# An antibody Fv against a Neisseriaceae dioxygenase

A lysine at the start of a helix, just past a turn made of two glycines, is the most distinctive residue of this site. The target is a dioxygenase from Neisseriaceae, or possibly one domain of it, and the binder is an antibody Fv.

Target sequence: MSELTDYFRNEAPGAAAETLDFWLHECSLDEAPTAVEVAEWQAVFAARGGKFLRLAEQCRQWLAEEGA

Starting design: VH: QVQLPESGPRLVKPSETLSLTCSVSGESISNSLYVWTWIRQHPGKGLEWIGNIDNDGFTLYSPSLKTRLTISIDTSKNQFYLRLNSATAADTAVYYCARINDGDWDSDDDDLGIDVWGQGTTVTVSS VL: DIVMTQSPLSLPVTPGEPASISCRSSQSLLNPNGNNYLDWYLQKPGQSPQLLIYLASNRYSGVPDRFSGSGSGTYFTLKISRVEAEDVGVYYCMQSGFLPPTFGQGTKVEIK

Backbone model:
């Protein structure tokens, strides 16, 4: 389990959203997260619920695009 | 104050597209504190969440409706929209647009619920 | 989907007396942040729903203090300390912490 997964488990919604957007959309290709890592993040956000449901859906969409 | 009238055709034929507009007044739809939602009330079956749209166009959809559902937003008109393709009799309901007060994203303590509801519009799907 | 079950489904009341409505969820609504994402709504006859209680126990702005919410996990209660004639309608609980958000079937409160 990555240090970033632990970060998403504990971080406030706004900071988590900014960090997720960077790693899903703005990081360089050789630093891009793996599908396994993003699936872990999705599960964390789904369990936190509330505002994090948007972040879980962002992970799901990214995973769907990665599989295509 | 804040008002969310729904508008659109009240009778829809089976297989056609159900289309509704929510016109927001008294508040900017671009305000990042709010999430905009569609909810419907079936005769005798109660309330069902349809989906949400954020001010930036990001959507969450009911898994049961997702394949037929599009929610969109036009910030220049202060409106958001519902399209539900391939309508059936099961889609007959009163449709509400509403506002979720999502609160400050610095904390997860201030999710304030669905604090403003439209008046509702009845849509009947019938041949 | 999380099933929300309300009890009773019909609640005849006498004005001035207390009323209590329960809501049970098929799984815990207590999230890791310590919140229960459980709301209460009132739909008065011929009107849209209106928010009464959010996060299980917080009264929404302008809601009279005779309304109170309590509970955690899988069991929640809405109480009206002294029912007034304007309190009639259908009360719904709703969970919004998990996808999809889901409603209870409603409790009809009416004057007997």
């Amino acid at each position: 389990m990555s240090e970033l997964t632990d970060y998403f488990r504990n971080e406030a919604p706004g900071a988590a959203a900014e960090t997720l957007d960077f790693w899903l959309h703005e990081c360089s290709l050789d630093e891009a997260p793996t599908a396994v890592e993003v699936a872990e993040w999705q599960a964390v956000f789904a369990a936190r619920g509330g505002k994090f449901l948007r972040l879980a859906e962002q992970c799901r969409q990214w995973l769907a695009e990665e599989g295509a | 104050q804040v008002q969310l009238p729904e508008s659109g055709p009240r009778l829809v034929k089976p297989s056609e597209t159900l289309s509704l507009t929510c016109s927001v007044s008294g508040e900017s739809i671009s305000n990042s504190l709010y999430v905009w939602t569609w909810i419907r009330q079936h005769p005798g079956k109660g309330l069902e969440w349809i989906g949400n749209i954020d001010n930036d166009g990001f959507t969450l959809y009911s898994p049961s409706l997702k394949t037929r559902l599009t929610i969109s937003i036009d910030t220049s008109k202060n409106q958001f929209y519902l399209r539900l393709n391939s309508a059936t009799a099961a889609d007959t309901a009163v449709y509400y647009c509403a506002r979720i007060n999502d609160g400050d994203w610095d904390s997860d303590d201030d999710d304030l619920g669905i604090d403003v509801w439209g008046q509702g519009t009845t849509v009947t799907v019938s041949s | 989907d999380i099933v929300m079950t309300q009890s009773p489904l019909s609640l005849p009341v006498t004005p001035g007396e207390p009323a209590s409505i329960s809501c049970r969820s098929s799984q815990s609504l207590l999230n890791p942040n310590g919140n229960n994402y459980l709301d209460w709504y009132l739909q008065k006859p011929g009107q849209s729903p209106q928010l009464l209680i959010y996060l299980a126990s917080n009264r929404y702005s302008g809601v009279p203090d005779r309304f109170s919410g309590s509970g955690s996990g899988t069991y929640f209660t809405l109480k009206i300390s002294r029912v007034e004639a304007e309190d009639v309608g259908v009360y719904y609980c709703m969970q919004s912490g998990f996808l999809p958000p889901t409603f209870g079937q409603g409790t009809k409160v009416e004057i007997k």

Every structure here is a prediction, and every statement about binding is inferred from those models, with nothing measured. Binder residues carry HC or LC for the heavy or light chain and are numbered sequentially along each, while unprefixed residues belong to the target.

At the start, the acidic CDR-H3 surrounds the lysine, K51, and reaches over to P13 and G14. CDR-H2 lies along the helix from L53 to Q61, and the light chain covers A47 through G50. Each design is made from the best one so far, called the reference, and compared with it.

## Design 1

With HC D102E + LC S96G, the modelled interface improves. The longer acid keeps its backbone hydrogen bond to K51 and still rests against it. LC G96 gives up the serine's faint contact with G50 and L53, while LC F98 settles onto G49 and LC P32 leaves A47. Neither replacement can be credited alone, and both enter the reference.

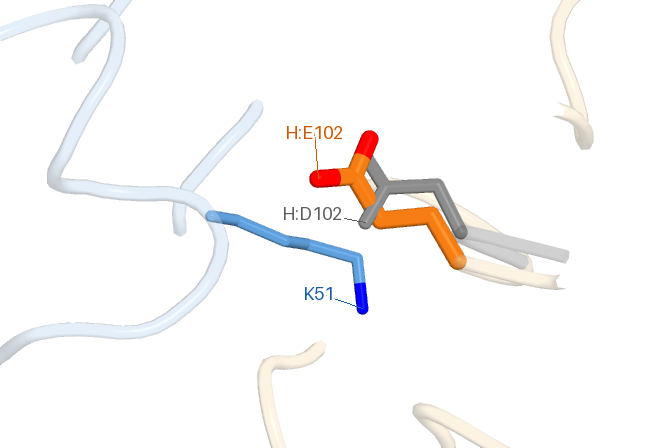
HC D102E beside K51, with the old side chain gray, the new one orange and the target blue. Each close-up shows one of several predicted models, with close polar atoms joined by dashes; the description keeps to bonds found in a majority of the models.

## Design 2

LC G97S scores below the reference. The glycine in CDR-L3 forms a main-chain hydrogen bond with G50, whereas serine only grazes the turn and L53. LC F98 also leaves G49, and HC D56 loses its salt bridge to R54. A side chain here plausibly disturbs the close approach of the two backbones.

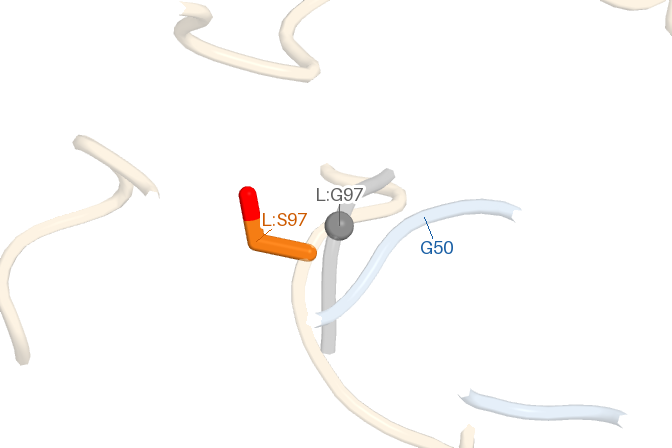
LC G97S next to G50.

## Design 3

HC D56R makes the predicted affinity fall sharply. The CDR-H2 aspartate pairs with R54, and with arginine in its place the complex cannot be modelled reliably. Turning an attraction into a repulsion is the likely cause.

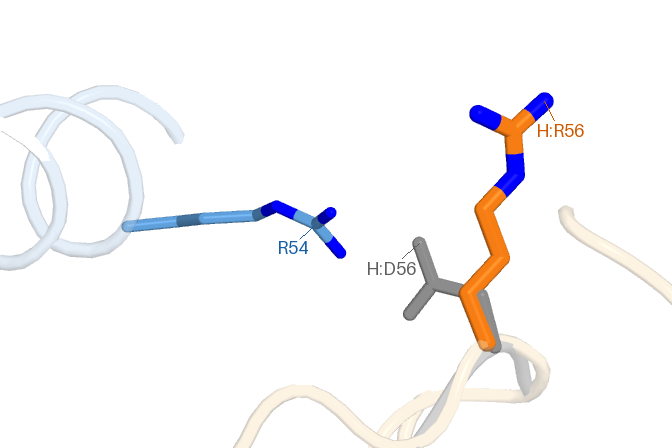
HC D56R near R54, with the variant laid onto the earlier design's pose.

## Design 4

For HC D104E + LC P32S + LC Y37R + LC F98E, the modelled interface deteriorates badly. HC E104 keeps the backbone bond to K51, and LC R37 adds a hydrogen bond to the R48 main chain. However, LC S32 largely withdraws from R48 and LC E98 leaves G49. The LC G97 bond to G50 and the HC D110 salt bridge to K51 also disappear, losses that probably outweigh the gains.

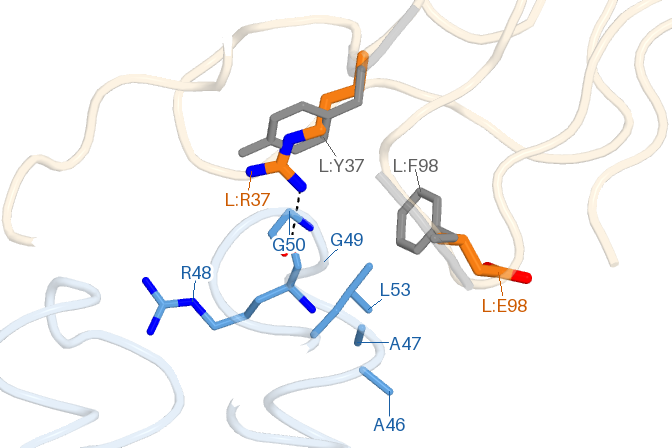
LC Y37R and LC F98E beside A46 through G50 and L53.

## Design 5

LC G97N is expected to hurt severely. Asparagine replaces the glycine bonded to G50, and no dependable binding mode emerges. As with serine, this setting seems to accommodate a side chain poorly.

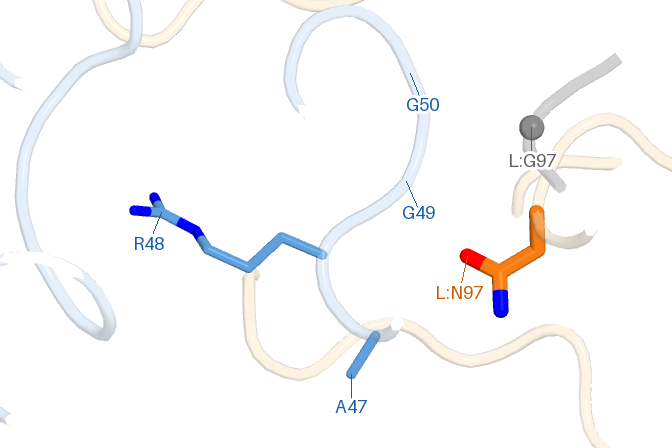
LC G97N facing A47, R48, G49 and G50.

## Design 6

Predicted affinity rises with LC P32L. Like the proline, this CDR-L1 leucine lies against R48, and across the interface HC D111 gains a salt bridge to K51. Leucine may fit the aliphatic stem of the arginine better, or removing the proline ring may relax the loop. This becomes the reference.

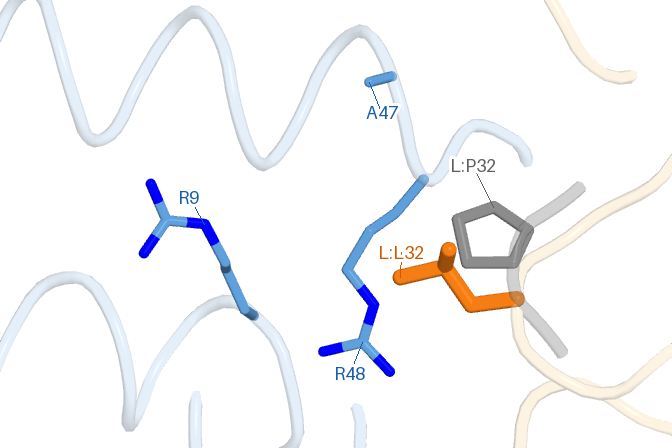
LC P32L with R9, A47 and R48.

## Design 7

HC F58E + LC G97H scores far below the reference, and its placement on the target is uncertain. HC F58 had covered R54, E57 and Q58, so glutamate removes a ring and may bring negative charge near E57. Histidine adds bulk where LC G97 meets G50. Either could be responsible.

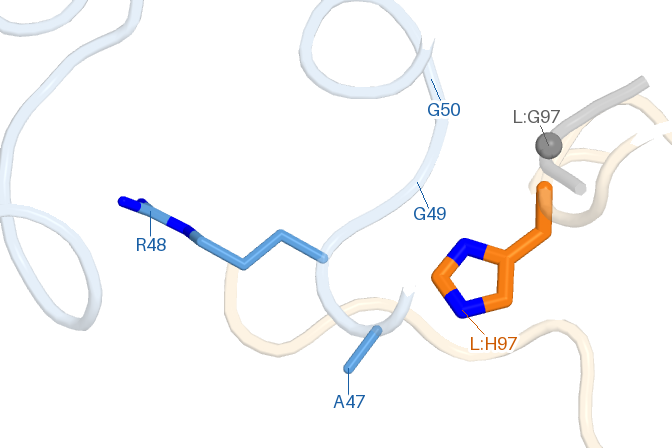
LC G97H beside A47 through G50.

## Design 8

HC S107T leaves the predicted affinity essentially unchanged. This CDR-H3 position bonds to K51 through its backbone, which threonine does just as serine did. The extra methyl brings no evident benefit, and the serine stays.

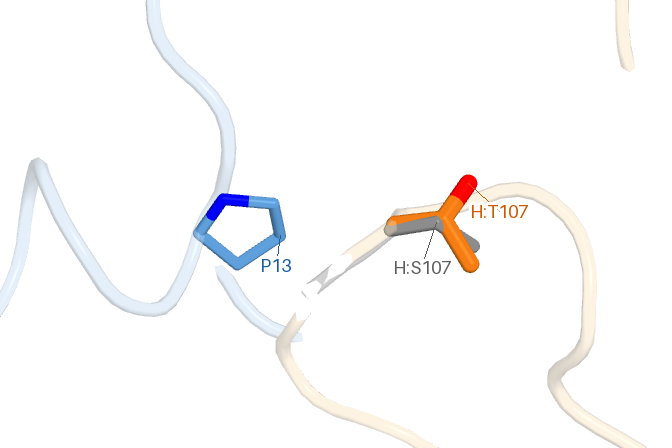
HC S107T near P13.

## Design 9

The modelled interface deteriorates sharply with HC L112I + LC Y37L + LC G96S + LC F98Q. HC 112 makes no lasting contact in either form, and the restored LC S96 forms a main-chain bond with G50. But LC L37 covers only G49, where tyrosine also covered G50, and LC Q98 leaves G49. CDR-H3 loses contacts too. Stripping both rings from the glycine turn is a plausible cause, though it is not isolated.

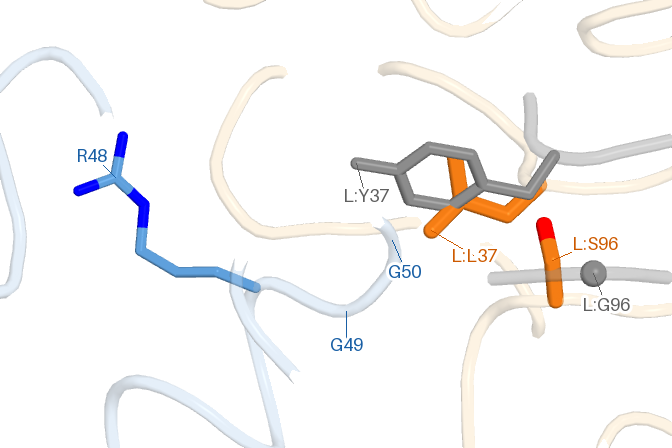
LC Y37L and LC G96S with R48, G49 and G50.

## Design 10

HC F58Y + HC W105M + HC S107W + HC D110I is expected to hurt greatly, and it yields no trustworthy pose. The replacements alter the ring on the helix, remove the tryptophan spanning P13, G14, A17, K51 and R54, put bulk beside K51 and delete a salt bridge to it. Their effects cannot be separated.

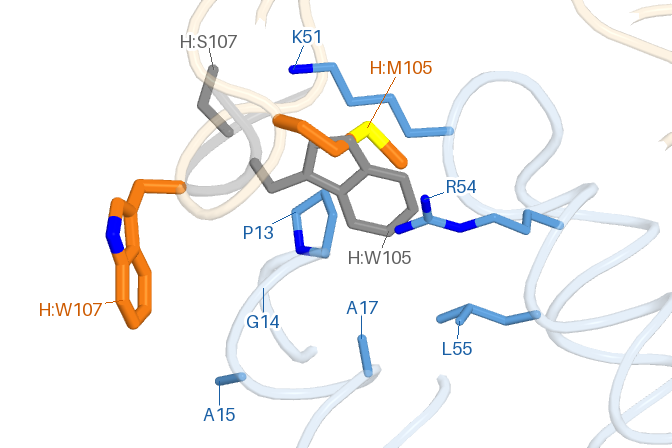
HC W105M and HC S107W among P13, G14, A17, K51 and R54.

## Design 11

HC W105Q scores about level with the reference. Glutamine loses the tryptophan's broad packing but retains the main-chain hydrogen bond to G14, and HC D111 moves against K51. The large ring apparently matters less than its footprint suggests. With no clear gain, the tryptophan is kept.

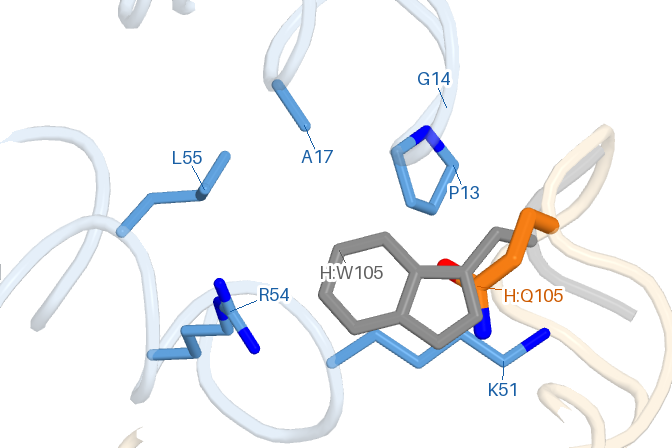
HC W105Q with P13, G14, A17, K51, R54 and L55.

## Design 12

With LC Y37F + LC F98N, predicted affinity falls. LC F37 covers G49 and G50 as the tyrosine did, whereas LC N98 abandons G49 and merely brushes A46 and L53. The contacts point toward the loss of the LC F98 ring, although the pair does not prove it.

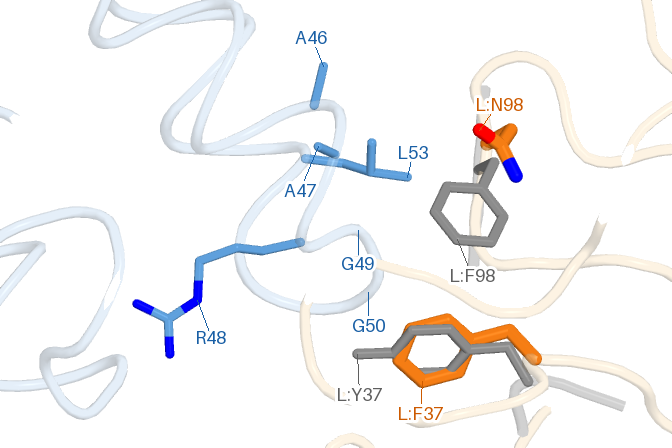
LC Y37F and LC F98N around A46 through G50 and L53.

## Design 13

HC F58Y on its own is expected to hurt. Phenylalanine lies across R54, E57 and Q58, but tyrosine holds only Q58. The R54 salt bridge also passes from HC D56 to HC E102. The added hydroxyl seems to shift the ring out of its seat on the helix.

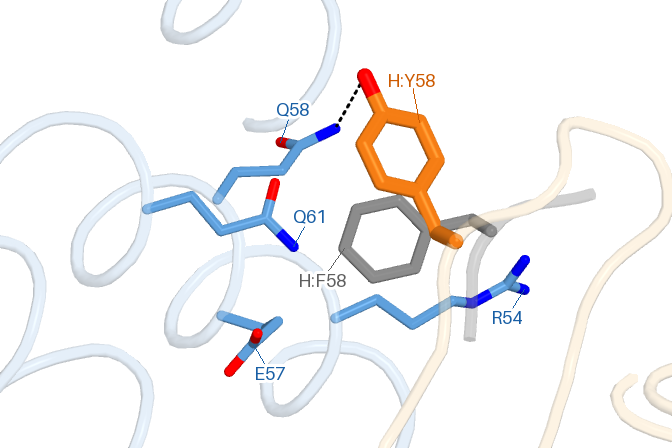
HC F58Y against R54, E57, Q58 and Q61.

## Design 14

HC S107N + LC N31D + LC Y37F + LC G97I scores below the reference. HC N107 preserves the backbone bond to K51, and LC I97 keeps the G50 bond while touching G49, so that bond does not strictly require glycine. Yet LC D31, LC F37 and LC F98 all lose touch with the target, and the HC D111 salt bridge goes. The isoleucine may be displacing the neighbouring rings.

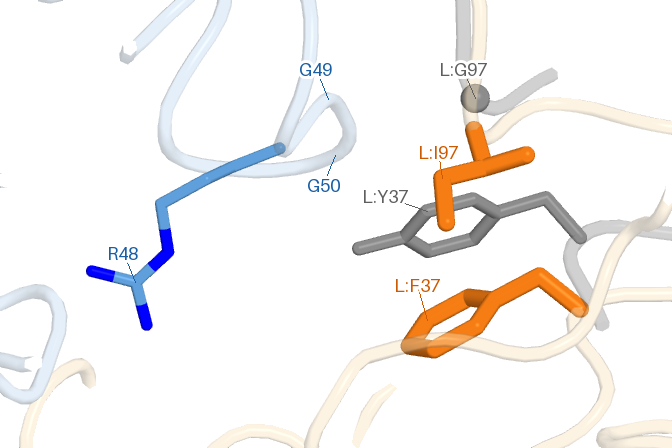
LC G97I and LC Y37F beside R48, G49 and G50.

## Design 15

The modelled interface holds roughly steady with LC Y37E + LC G97N. Both new residues only skim the turn, losing the ring packing and the G50 bond, while heavy-chain contacts rearrange around K51 and R54. This is surprising, since LC G97N alone fared so poorly on an earlier reference. The contacts do not explain the tolerance, and neither replacement is kept.

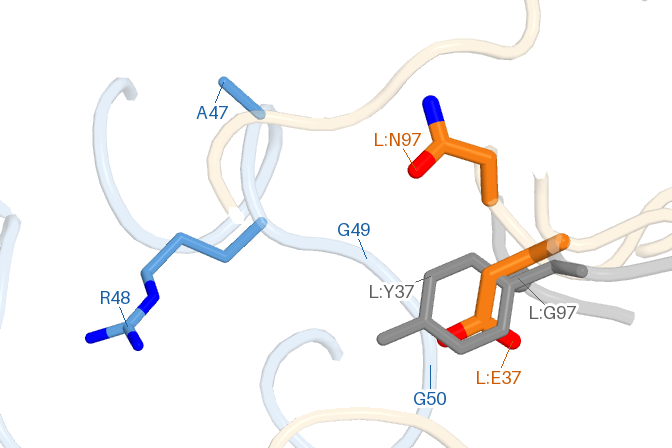
LC G97N and LC Y37E facing A47 through G50.

## Design 16

For HC L60R + LC Y37R + LC G97R + LC F98W, predicted affinity falls steeply, and no convincing complex forms. HC L60 had rested on L53 and E57, and the light-chain residues on the glycine turn. The new arginines bring bulk and positive charge toward a surface already bearing R48, K51 and R54, probably a poor match.

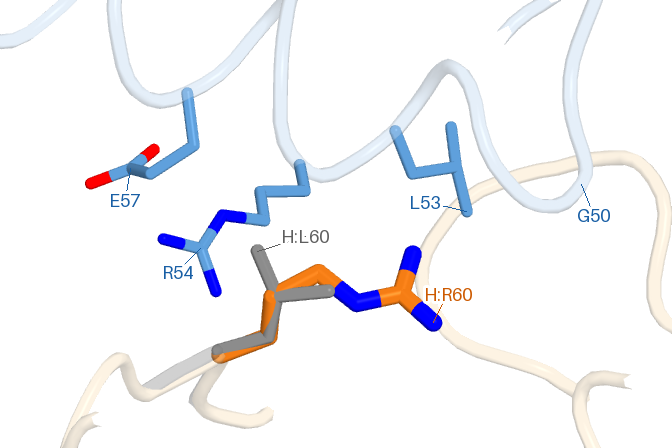
HC L60R near G50, L53, R54 and E57, with the variant laid onto the earlier design's pose.

## Design 17

HC D54Y + HC D110P + HC L112I + LC Y37F scores above the reference. HC Y54 exchanges a salt bridge with R54 for packing against it, while HC I112 stays off the target and LC F37 still covers both glycines.

HC P110 gives up its salt bridge to K51, and CDR-H3 regroups. Backbone bonds to the lysine from HC D104 and HC S107 give way to one from HC D109, and HC D111 now touches G50 and bonds to the K51 main chain. Proline may favor this arrangement, but no single replacement can claim the gain. All four enter the reference.

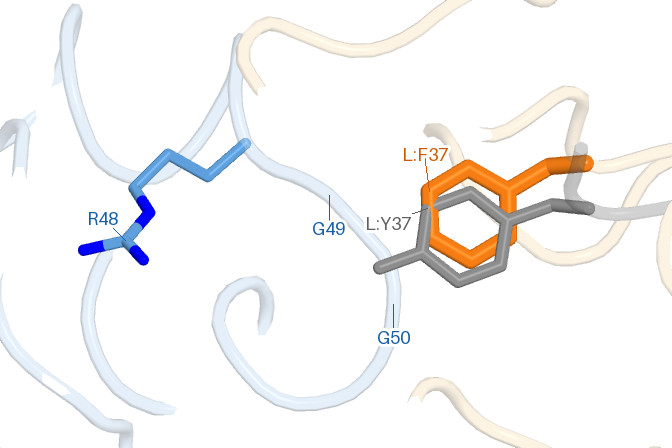
LC Y37F over R48, G49 and G50.

## Design 18

With HC Y54L + HC F58S + LC L32F + LC F37W, the modelled interface deteriorates markedly. HC L54 still meets R54 and LC W37 extends to R48, but HC S58 loses the whole stretch from R54 to Q61. LC F32 keeps R48 while dropping the leucine's packing and main-chain bond with A47. HC D56 loses its salt bridge, as it did with HC F58Y, which casts suspicion on HC F58S without isolating it.

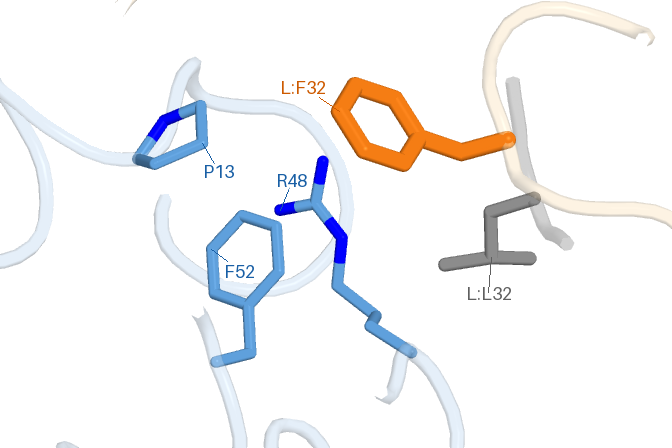
LC L32F with P13, R48 and F52, with the old binder laid onto the new pose.

## The final design

Design 17 is the best overall, scoring far above the start with a confidently predicted interface. It carries HC D54Y + HC D102E + HC D110P + HC L112I + LC P32L + LC Y37F + LC S96G.

Final design: VH: QVQLPESGPRLVKPSETLSLTCSVSGESISNSLYVWTWIRQHPGKGLEWIGNIYNDGFTLYSPSLKTRLTISIDTSKNQFYLRLNSATAADTAVYYCARINEGDWDSDDPDIGIDVWGQGTTVTVSS VL: DIVMTQSPLSLPVTPGEPASISCRSSQSLLNLNGNNFLDWYLQKPGQSPQLLIYLASNRYSGVPDRFSGSGSGTYFTLKISRVEAEDVGVYYCMQGGFLPPTFGQGTKVEIK

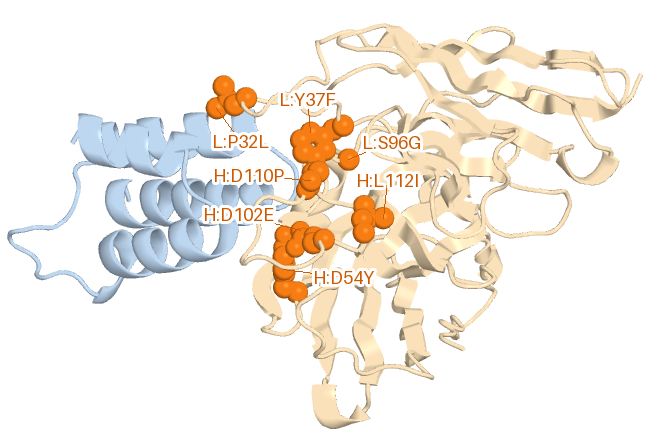
The final complex, with the target pale blue, the binder pale orange and the side chains that differ from the start as orange spheres.

## What this target wants

Around K51, the predictions favor an acidic CDR-H3 that offers backbone hydrogen bonds, here from HC E102 and HC D109, with HC D111 supplying the salt bridge. The exact partners can change. HC 105 bonds to G14 through its main chain, and glutamine serves about as well as tryptophan there.

Along the helix, they favor aspartate at HC 56 to pair with R54 and phenylalanine at HC 58, where even tyrosine scores lower. HC Y54 and HC L60 add packing, though neither is tested alone.

At the turn, they favor leucine at LC 32 against A47 and R48, aromatic rings at LC 37 and LC 98 over the exposed glycines, and glycine at LC 97 for a close approach to G50. The evidence for the rings comes only from combined replacements, and LC 37 can lose its ring in at least one setting.

The models argue against positive charge facing R54, against replacing HC F58 or LC F98, and against side chains at LC 97, which never bring a predicted gain and usually accompany a loss.